# A helical minibinder against a Solirubrobacter receiver domain

The starting design is a 93-residue minibinder that lays two helices and their connecting loop against a response regulator receiver domain-containing protein from Solirubrobacter. All structures and outcomes here are computed predictions, and none has been measured.

Target sequence: MLPAMTRIVVIDPQPAVRAGLAMMLRTEPGLVPVGVAVGAKDGLELVERQRPDVVLLDAGELALTRRLRALEHAPRVVLYAGVDDPALNVTARVAGADGLVSKHADAELLYAALRAVGRGGTALPALDRAQLDAVAHRVEPEDLALLAMLVDRTEPADVAAALRQNPRKLARRIERLLVRLRPPRATVA

Starting design: MKEELKKEIKKVKEEIDDEMEEIYKLLRKSGKFSVYDFLDFMAQIFQEIEEIAEDLDDTESAKEAAKQLKEILEFLEKLKKQVKEELKKKKKK

Modelled complex:
Amino acid sequence: MLPAMTRIVVIDPQPAVRAGLAMMLRTEPGLVPVGVAVGAKDGLELVERQRPDVVLLDAGELALTRRLRALEHAPRVVLYAGVDDPALNVTARVAGADGLVSKHADAELLYAALRAVGRGGTALPALDRAQLDAVAHRVEPEDLALLAMLVDRTEPADVAAALRQNPRKLARRIERLLVRLRPPRATVA
Amino acid sequence: MKEELKKEIKKVKEEIDDEMEEIYKLLRKSGKFSVYDFLDFMAQIFQEIEEIAEDLDDTESAKEAAKQLKEILEFLEKLKKQVKEELKKKKKK
């Protein structure tokens, strides 16, 4: 009948990106930008108020993904990356993102990702060996099982059960894992 | 007096946003385009606007700002026309 509407909040520190994405999404069938925010604080407030289907989140705010997923009316999360970081596909999965799109990608890829994630699917690129190799040496042996489950997108409750950890301790462990997975600062070029 | 100038500046900025949206719609019709290039274009326009908006409590500064913003709007209107012509050229070939 009528196409489903996907309500989107954009969270990005750059004014031009916030304005440009809102403008682009406003003109696309089935996509409805319902607000924009600069960062974590105003982003969380906006998401709780608007209850969007999807948050399009600047990848520099990747850690916010976990806070968004902890909300009662948790949105789906698509990360939008301006830099080519081989570890990002792994870290996106560990953070619990539902999609990952490059800011250098064709616009159709972004819209397709937002529509797919808005319907409950995922838009994460296939995980390849170079991406795994980029992070392999940063993972402590005791975290390998956690990493494997998160990369396979095991549900949080099942992860907690498998590791015999309460959800709060698991959340802190995942946050520490995310810190260890950050790329070296010398990879700016 | 100053309130009228502030309303005019706000209105011209809104018109600039509207023109950029129209340009996006035209580029969208052209098929594939780079989101990065469009966002970079947006950033360049925002930079030019930022360089204009100084002290709106000073009437002469506000008048100059309004004039410069209108020049940006005119540029965008001309660019929109060029994009339309490029689309028509591709269809006729």

On binder helix 1, M20, E21, Y24 and K25 cover target M23, M24 and T27. Polar contacts line this patch: binder E21 forms a salt bridge with target R26, binder Y24 hydrogen-bonds to target E28 and Y111, and binder R28 pairs with target E28 and E108. The binder's loop and the start of helix 2 meet the target around K103 to A107. Further along, binder F38, L39, M42 and F46 follow a largely nonpolar target surface running from M24 back to P15.

Each round mutates the best design so far, called the reference. Mutations always refer to the binder and carry forward only when the variant becomes the reference.

## The methionine patch and its surroundings

Round 1 combines M20P and F38N, and the variant is inferior to the starting design by the score. Binder M20 and F38 both lie against target M23, with F38 also reaching target M24, but the variant cannot be placed with confidence. Proline may disturb helix 1, and asparagine is a polar substitute for a hydrophobic ring. Either could be responsible.

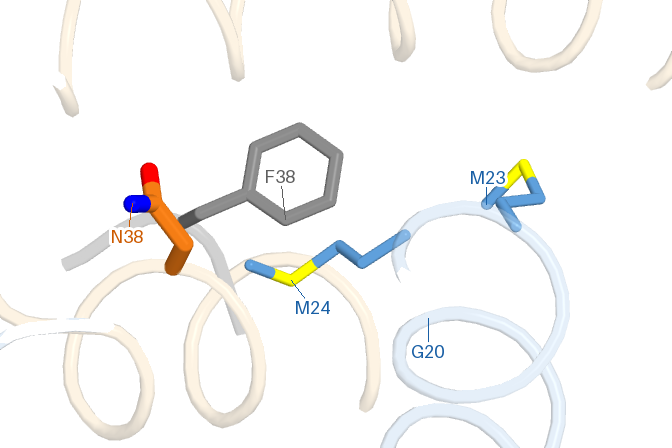
F38N beside target G20, M23 and M24, with the old side chain in gray, the new one in orange and target residues in blue. In every panel, a dashed line is a polar contact in that particular model; a bond that most other predictions lack is treated as absent in the text.

Round 2 pairs M20L with Y36S and is superior by the score, so both mutations enter the reference. Leucine keeps methionine's contact with target M23, although binder F38 loses its own. Binder Y36 had a backbone hydrogen bond to target K103 and leaned on target H104, whereas serine only grazes them. These contacts do not explain the gain.

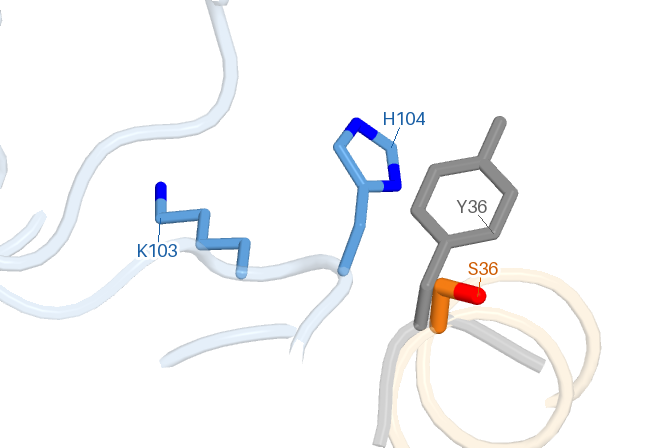
Y36S next to target K103 and H104.

Round 3 makes F38Y alone, which is far inferior by the score. Binder F38 rests on target M24 in the reference, and adding a hydroxyl leaves no reliable binding arrangement. This nonpolar spot probably offers the hydroxyl too little room or no hydrogen-bond partner.

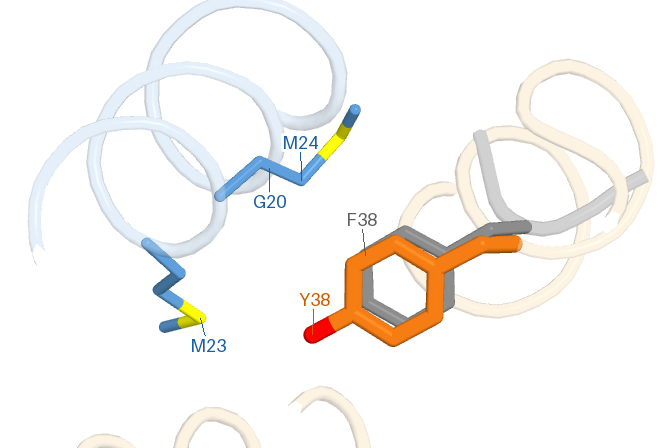
F38Y with target G20, M23 and M24.

## Helix 1 and the polar rim

In round 4, Y24H and F46E give a design far inferior by the score. Binder Y24 covers target M24 and T27 while hydrogen-bonding to target E28 and Y111, and binder F46 covers target P15, A16 and A19. The variant has no dependable placement. Histidine may fall short of tyrosine's partners, and glutamate brings charge to a nonpolar patch, but their effects cannot be separated.

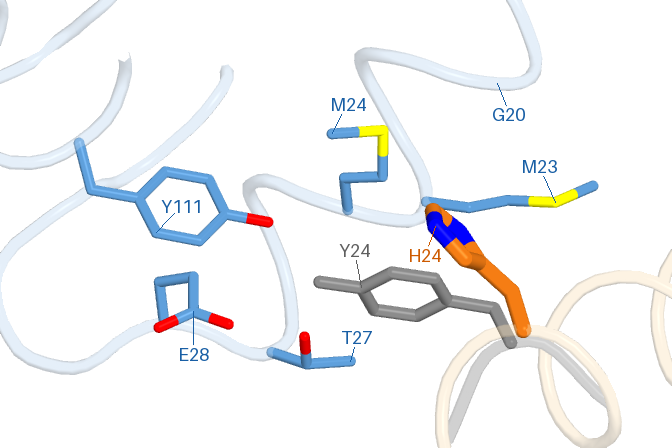
Y24H laid onto the earlier design's pose, near target M24, T27, E28 and Y111.

Round 5 tries E21A with Y24R and is also far inferior by the score, with the binder's position uncertain. Alanine cannot reproduce the salt bridge from binder E21 to target R26. Arginine puts a flexible, charged chain where a ring lay over target M24 and T27, so both mutations plausibly cost something.

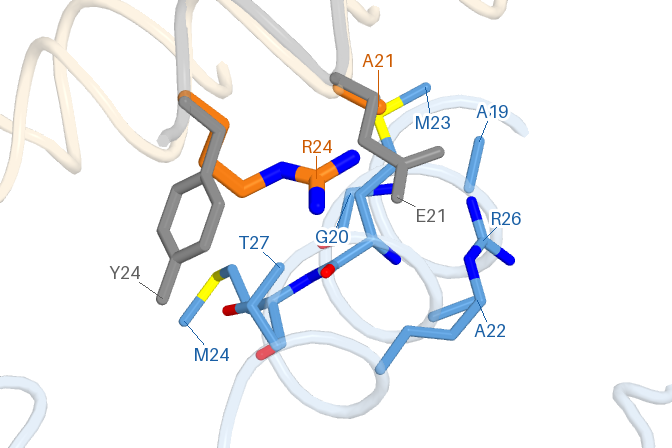
Y24R and E21A laid onto the earlier design's pose, near target M23, M24, R26 and T27.

Round 6 introduces E21I by itself, and the result is inferior by the score. Isoleucine still touches target M23, but the salt bridge to target R26 disappears, as does the hydrogen bond from binder Y24 to target E28. Nonpolar contact alone seems not to replace what glutamate provides.

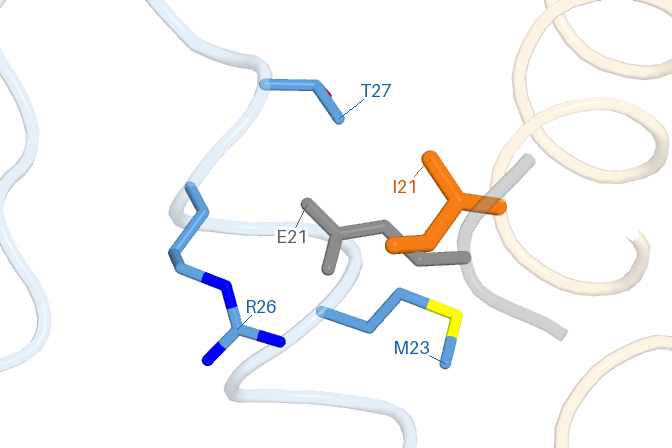
E21I facing target M23, R26 and T27.

With E21V and F33W, round 7 is inferior by the score and yields no convincing complex. Valine again removes the charge facing target R26, while tryptophan adds bulk where binder F33 meets target A107. The lost charge fits the previous round, though the larger ring may also matter.

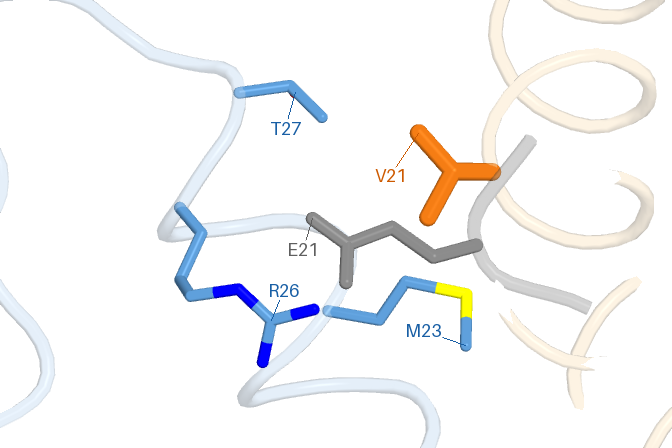
E21V alongside target M23, R26 and T27.

## Helix 2 along the nonpolar surface

Round 8 makes M42V, which is superior by the score and joins the reference. Methionine lay over target A19 and G20, whereas valine contacts target A16. Binder D17 now reaches target M23, and binder F38 regains its contact there. The shorter side chain may let the neighbouring residues settle closer to the target.

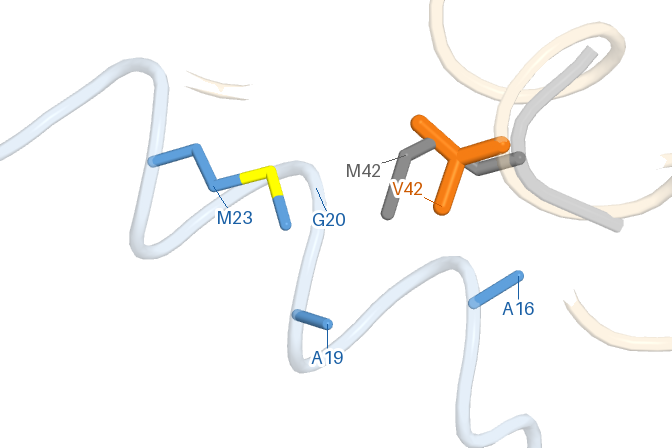
M42V among target A16, A19, G20 and M23.

Round 9 brings E21D together with F46V and is far inferior by the score. No trustworthy placement emerges. Aspartate keeps the charge but has less reach toward target R26, and valine probably cannot span target P15, A16 and A19 as phenylalanine does. Either shortening could account for the loss.

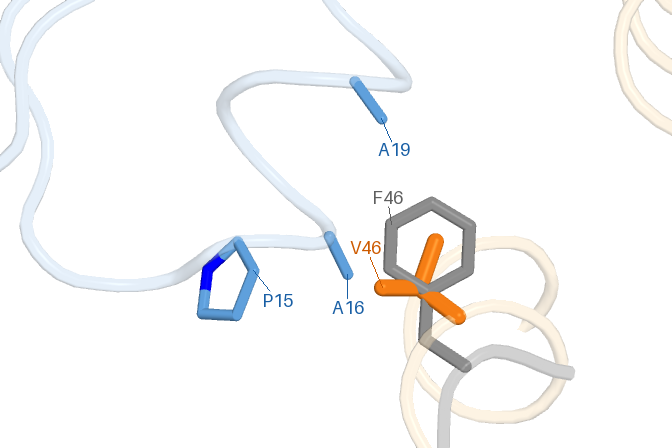
F46V opposite target P15, A16 and A19.

The mutations of round 10, Y24T and F38I, leave the design far inferior by the score. In the reference, both binder rings touch target M24, and binder Y24 also hydrogen-bonds to target Y111. With smaller, branched side chains in their place, the docking is unresolved, perhaps because too little of the methionine patch stays covered.

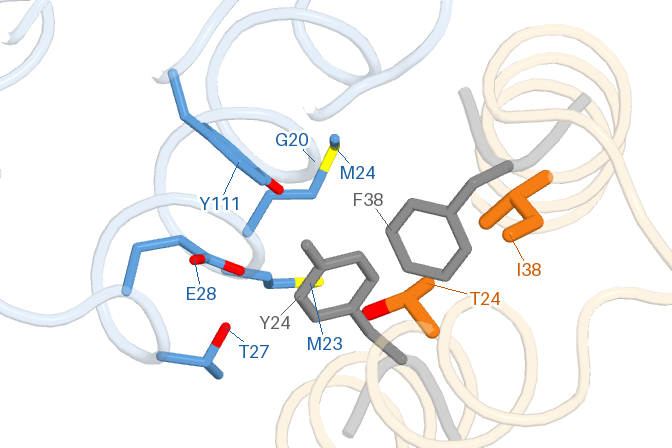
Y24T and F38I laid onto the earlier design's pose, with target M23, M24, T27 and Y111.

Round 11 tests S36E and F46W, a pair that is far inferior by the score and gives no assured binding position. By this stage, binder S36 makes a backbone hydrogen bond to target K103. Glutamate could in principle keep that bond but adds length and charge, while tryptophan may fit poorly over target P15, A16 and A19. Neither mutation is isolated.

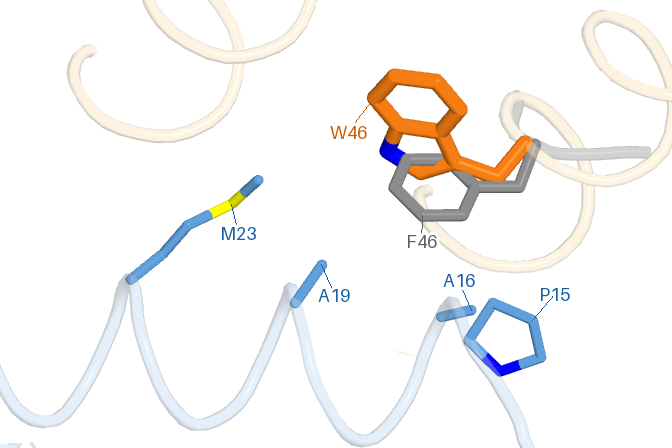
F46W laid onto the earlier design's pose, beside target P15, A16, A19 and M23.

## Around the loop between the helices

Round 12 combines S30I and V35I and is far superior by the score, making this variant the reference. Binder position 30 has no persistent target contact before or after. At binder position 35, isoleucine keeps valine's contacts with target M24 and A107, extends to target K103 and L110, and forms a backbone hydrogen bond with target A105. Binder E21, K32 and L39 also gain packing against target R26, D106 and L21, respectively. The extra carbon plausibly fills space between the target's methionine patch and its loop, though S30I could contribute by changing the end of helix 1.

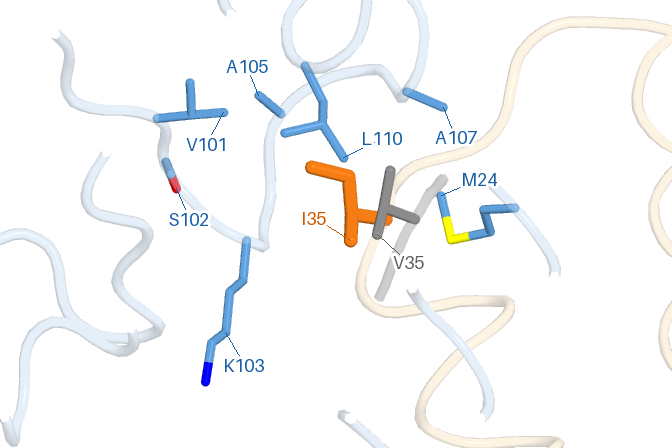
V35I surrounded by target M24, K103, A105, A107 and L110.

In round 13, K25V with F33V is superior by the score, and both are carried forward. Binder V25 touches target T27 as lysine did. Binder V33 gives up the ring's packing against target A107 but keeps the backbone hydrogen bond to it. Binder I35 adds contact with target D106, and binder E21 shifts its packing from target R26 to T27 while retaining the salt bridge. The ring appears dispensable, but these small shifts do not clearly explain the gain.

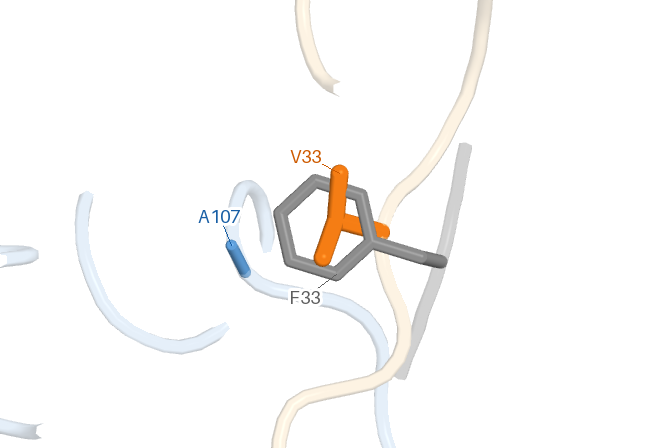
F33V next to target A107.

## The end of helix 1 and the acidic edge

Round 14 introduces Y24S and R28S, and the variant is far inferior by the score. In the reference, binder Y24 contacts target M24, T27, A107 and Y111, while binder R28 forms salt bridges with target E28 and E108 and leans on target Y111. Serines are probably too short to sustain this network, and no clear binding arrangement remains.

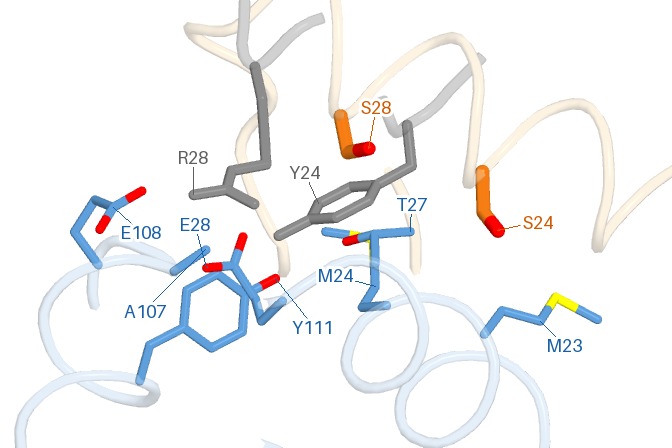
Y24S and R28S with target M24, T27, E28, E108 and Y111.

Round 15 makes only R28Y and is far inferior by the score. Tyrosine still lies against target Y111 and hydrogen-bonds to target E108, but the salt bridges are gone, and binder L39 loses contact with target Y80. A neutral hydrogen bond appears to be a poor substitute for positive charge between these glutamates.

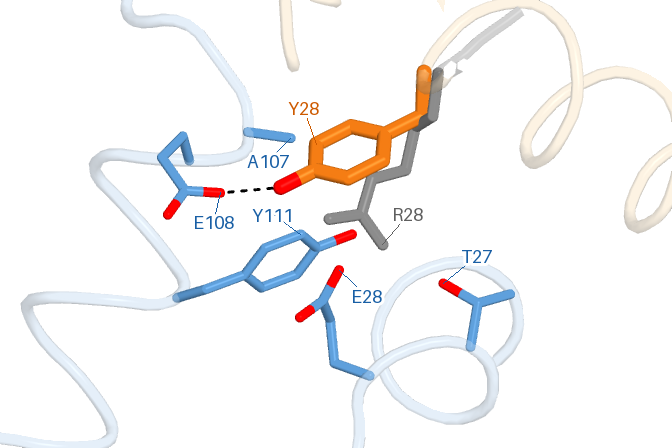
R28Y near target E28, E108 and Y111.

For round 16, E21L and R28V produce a design far inferior by the score, with no reliable placement. Hydrophobic side chains replace the binder's charged partners for target R26, E28 and E108. This fits the single mutations at both positions and suggests that the salt bridges help orient helix 1.

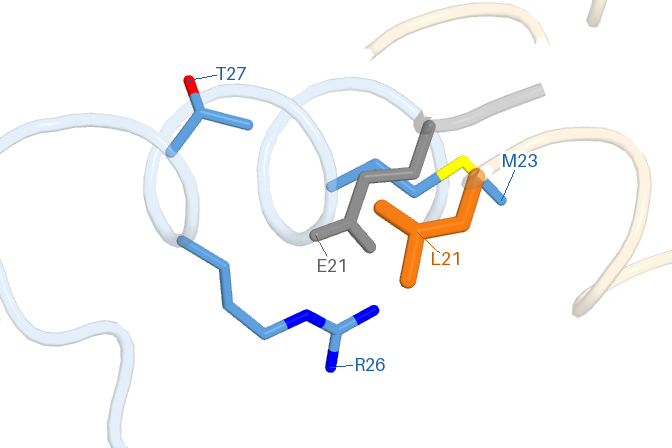
E21L beside target M23, R26 and T27.

Round 17 pairs R28W with F38W and proves far inferior by the score. The binder is modelled in a different location: its W28 contacts target R129, L132, A148 and D152, and its W38 only brushes target A162. These contacts replace those at the acidic edge and methionine patch. Lost charge, crowding at binder position 38, or both may disfavor the original site.

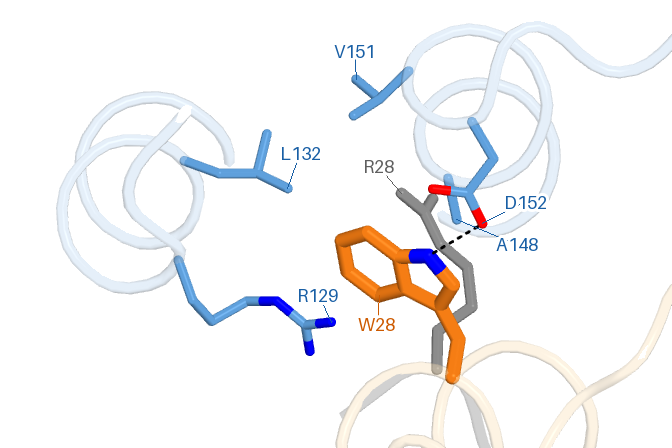
R28W with the old binder laid onto the new pose, near target R129, L132, A148 and D152.

## Helix 2 opposite target A16 and V17

Round 18 combines E4P and A43I and is far inferior by the score. Binder A43 only skims target A16, whereas isoleucine rests against target A16 and V17, and binder V42 gains contact with target G20. The added contacts do not explain the loss. Binder position 4 has no lasting target contact in either design, but proline could destabilize helix 1 there. An awkward fit for isoleucine is also possible.

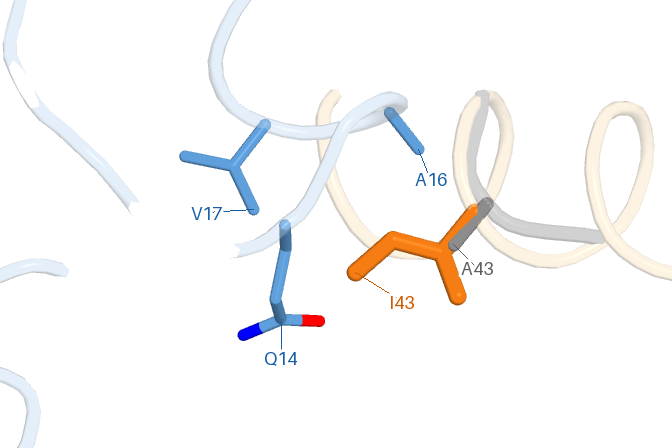
A43I facing target Q14, A16 and V17.

## The interface as a whole

The best design is the reference from round 13, which is far superior to the start by the score. It carries M20L, K25V, S30I, F33V, V35I, Y36S and M42V.

Final design: MKEELKKEIKKVKEEIDDELEEIYVLLRKIGKVSISDFLDFVAQIFQEIEEIAEDLDDTESAKEAAKQLKEILEFLEKLKKQVKEELKKKKKK

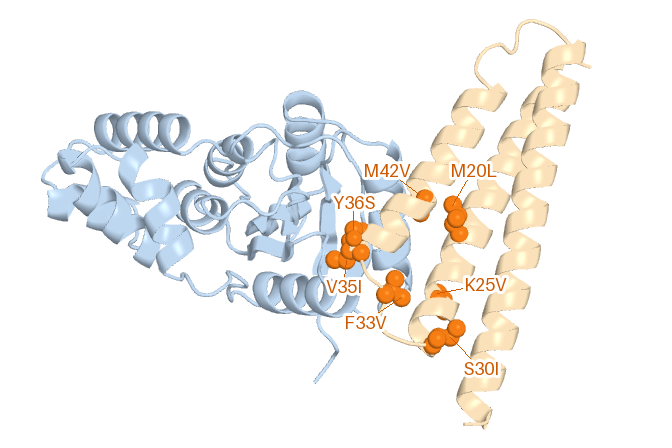
The final complex, with the target in pale blue, the binder in pale orange and side chains that differ from the start as orange spheres.

The predictions favor closely fitted hydrophobic side chains across the middle of this site. Binder L20, Y24 and F38 cover target M23 and M24, with the tyrosine also hydrogen-bonding to target Y111. Binder I35 reaches from target M24 to A107 and L110, and binder L39, a compact V42 and F46 continue the cover toward target P15. Single mutations support phenylalanine over tyrosine at binder position 38 and valine over methionine at 42. The case for binder Y24, I35 and F46 rests on paired mutations.

At the rim, the predictions favor complementary charges: binder E21 opposite target R26, and binder R28 between target E28 and E108. Binder positions 33 and 36 hydrogen-bond through the backbone, so small side chains appear sufficient. For predicted binding, avoid neutralizing the rim charges, adding polarity at binder positions 38 or 46, shrinking or enlarging the binder's rings at 24, 38 and 46, and placing proline in helix 1.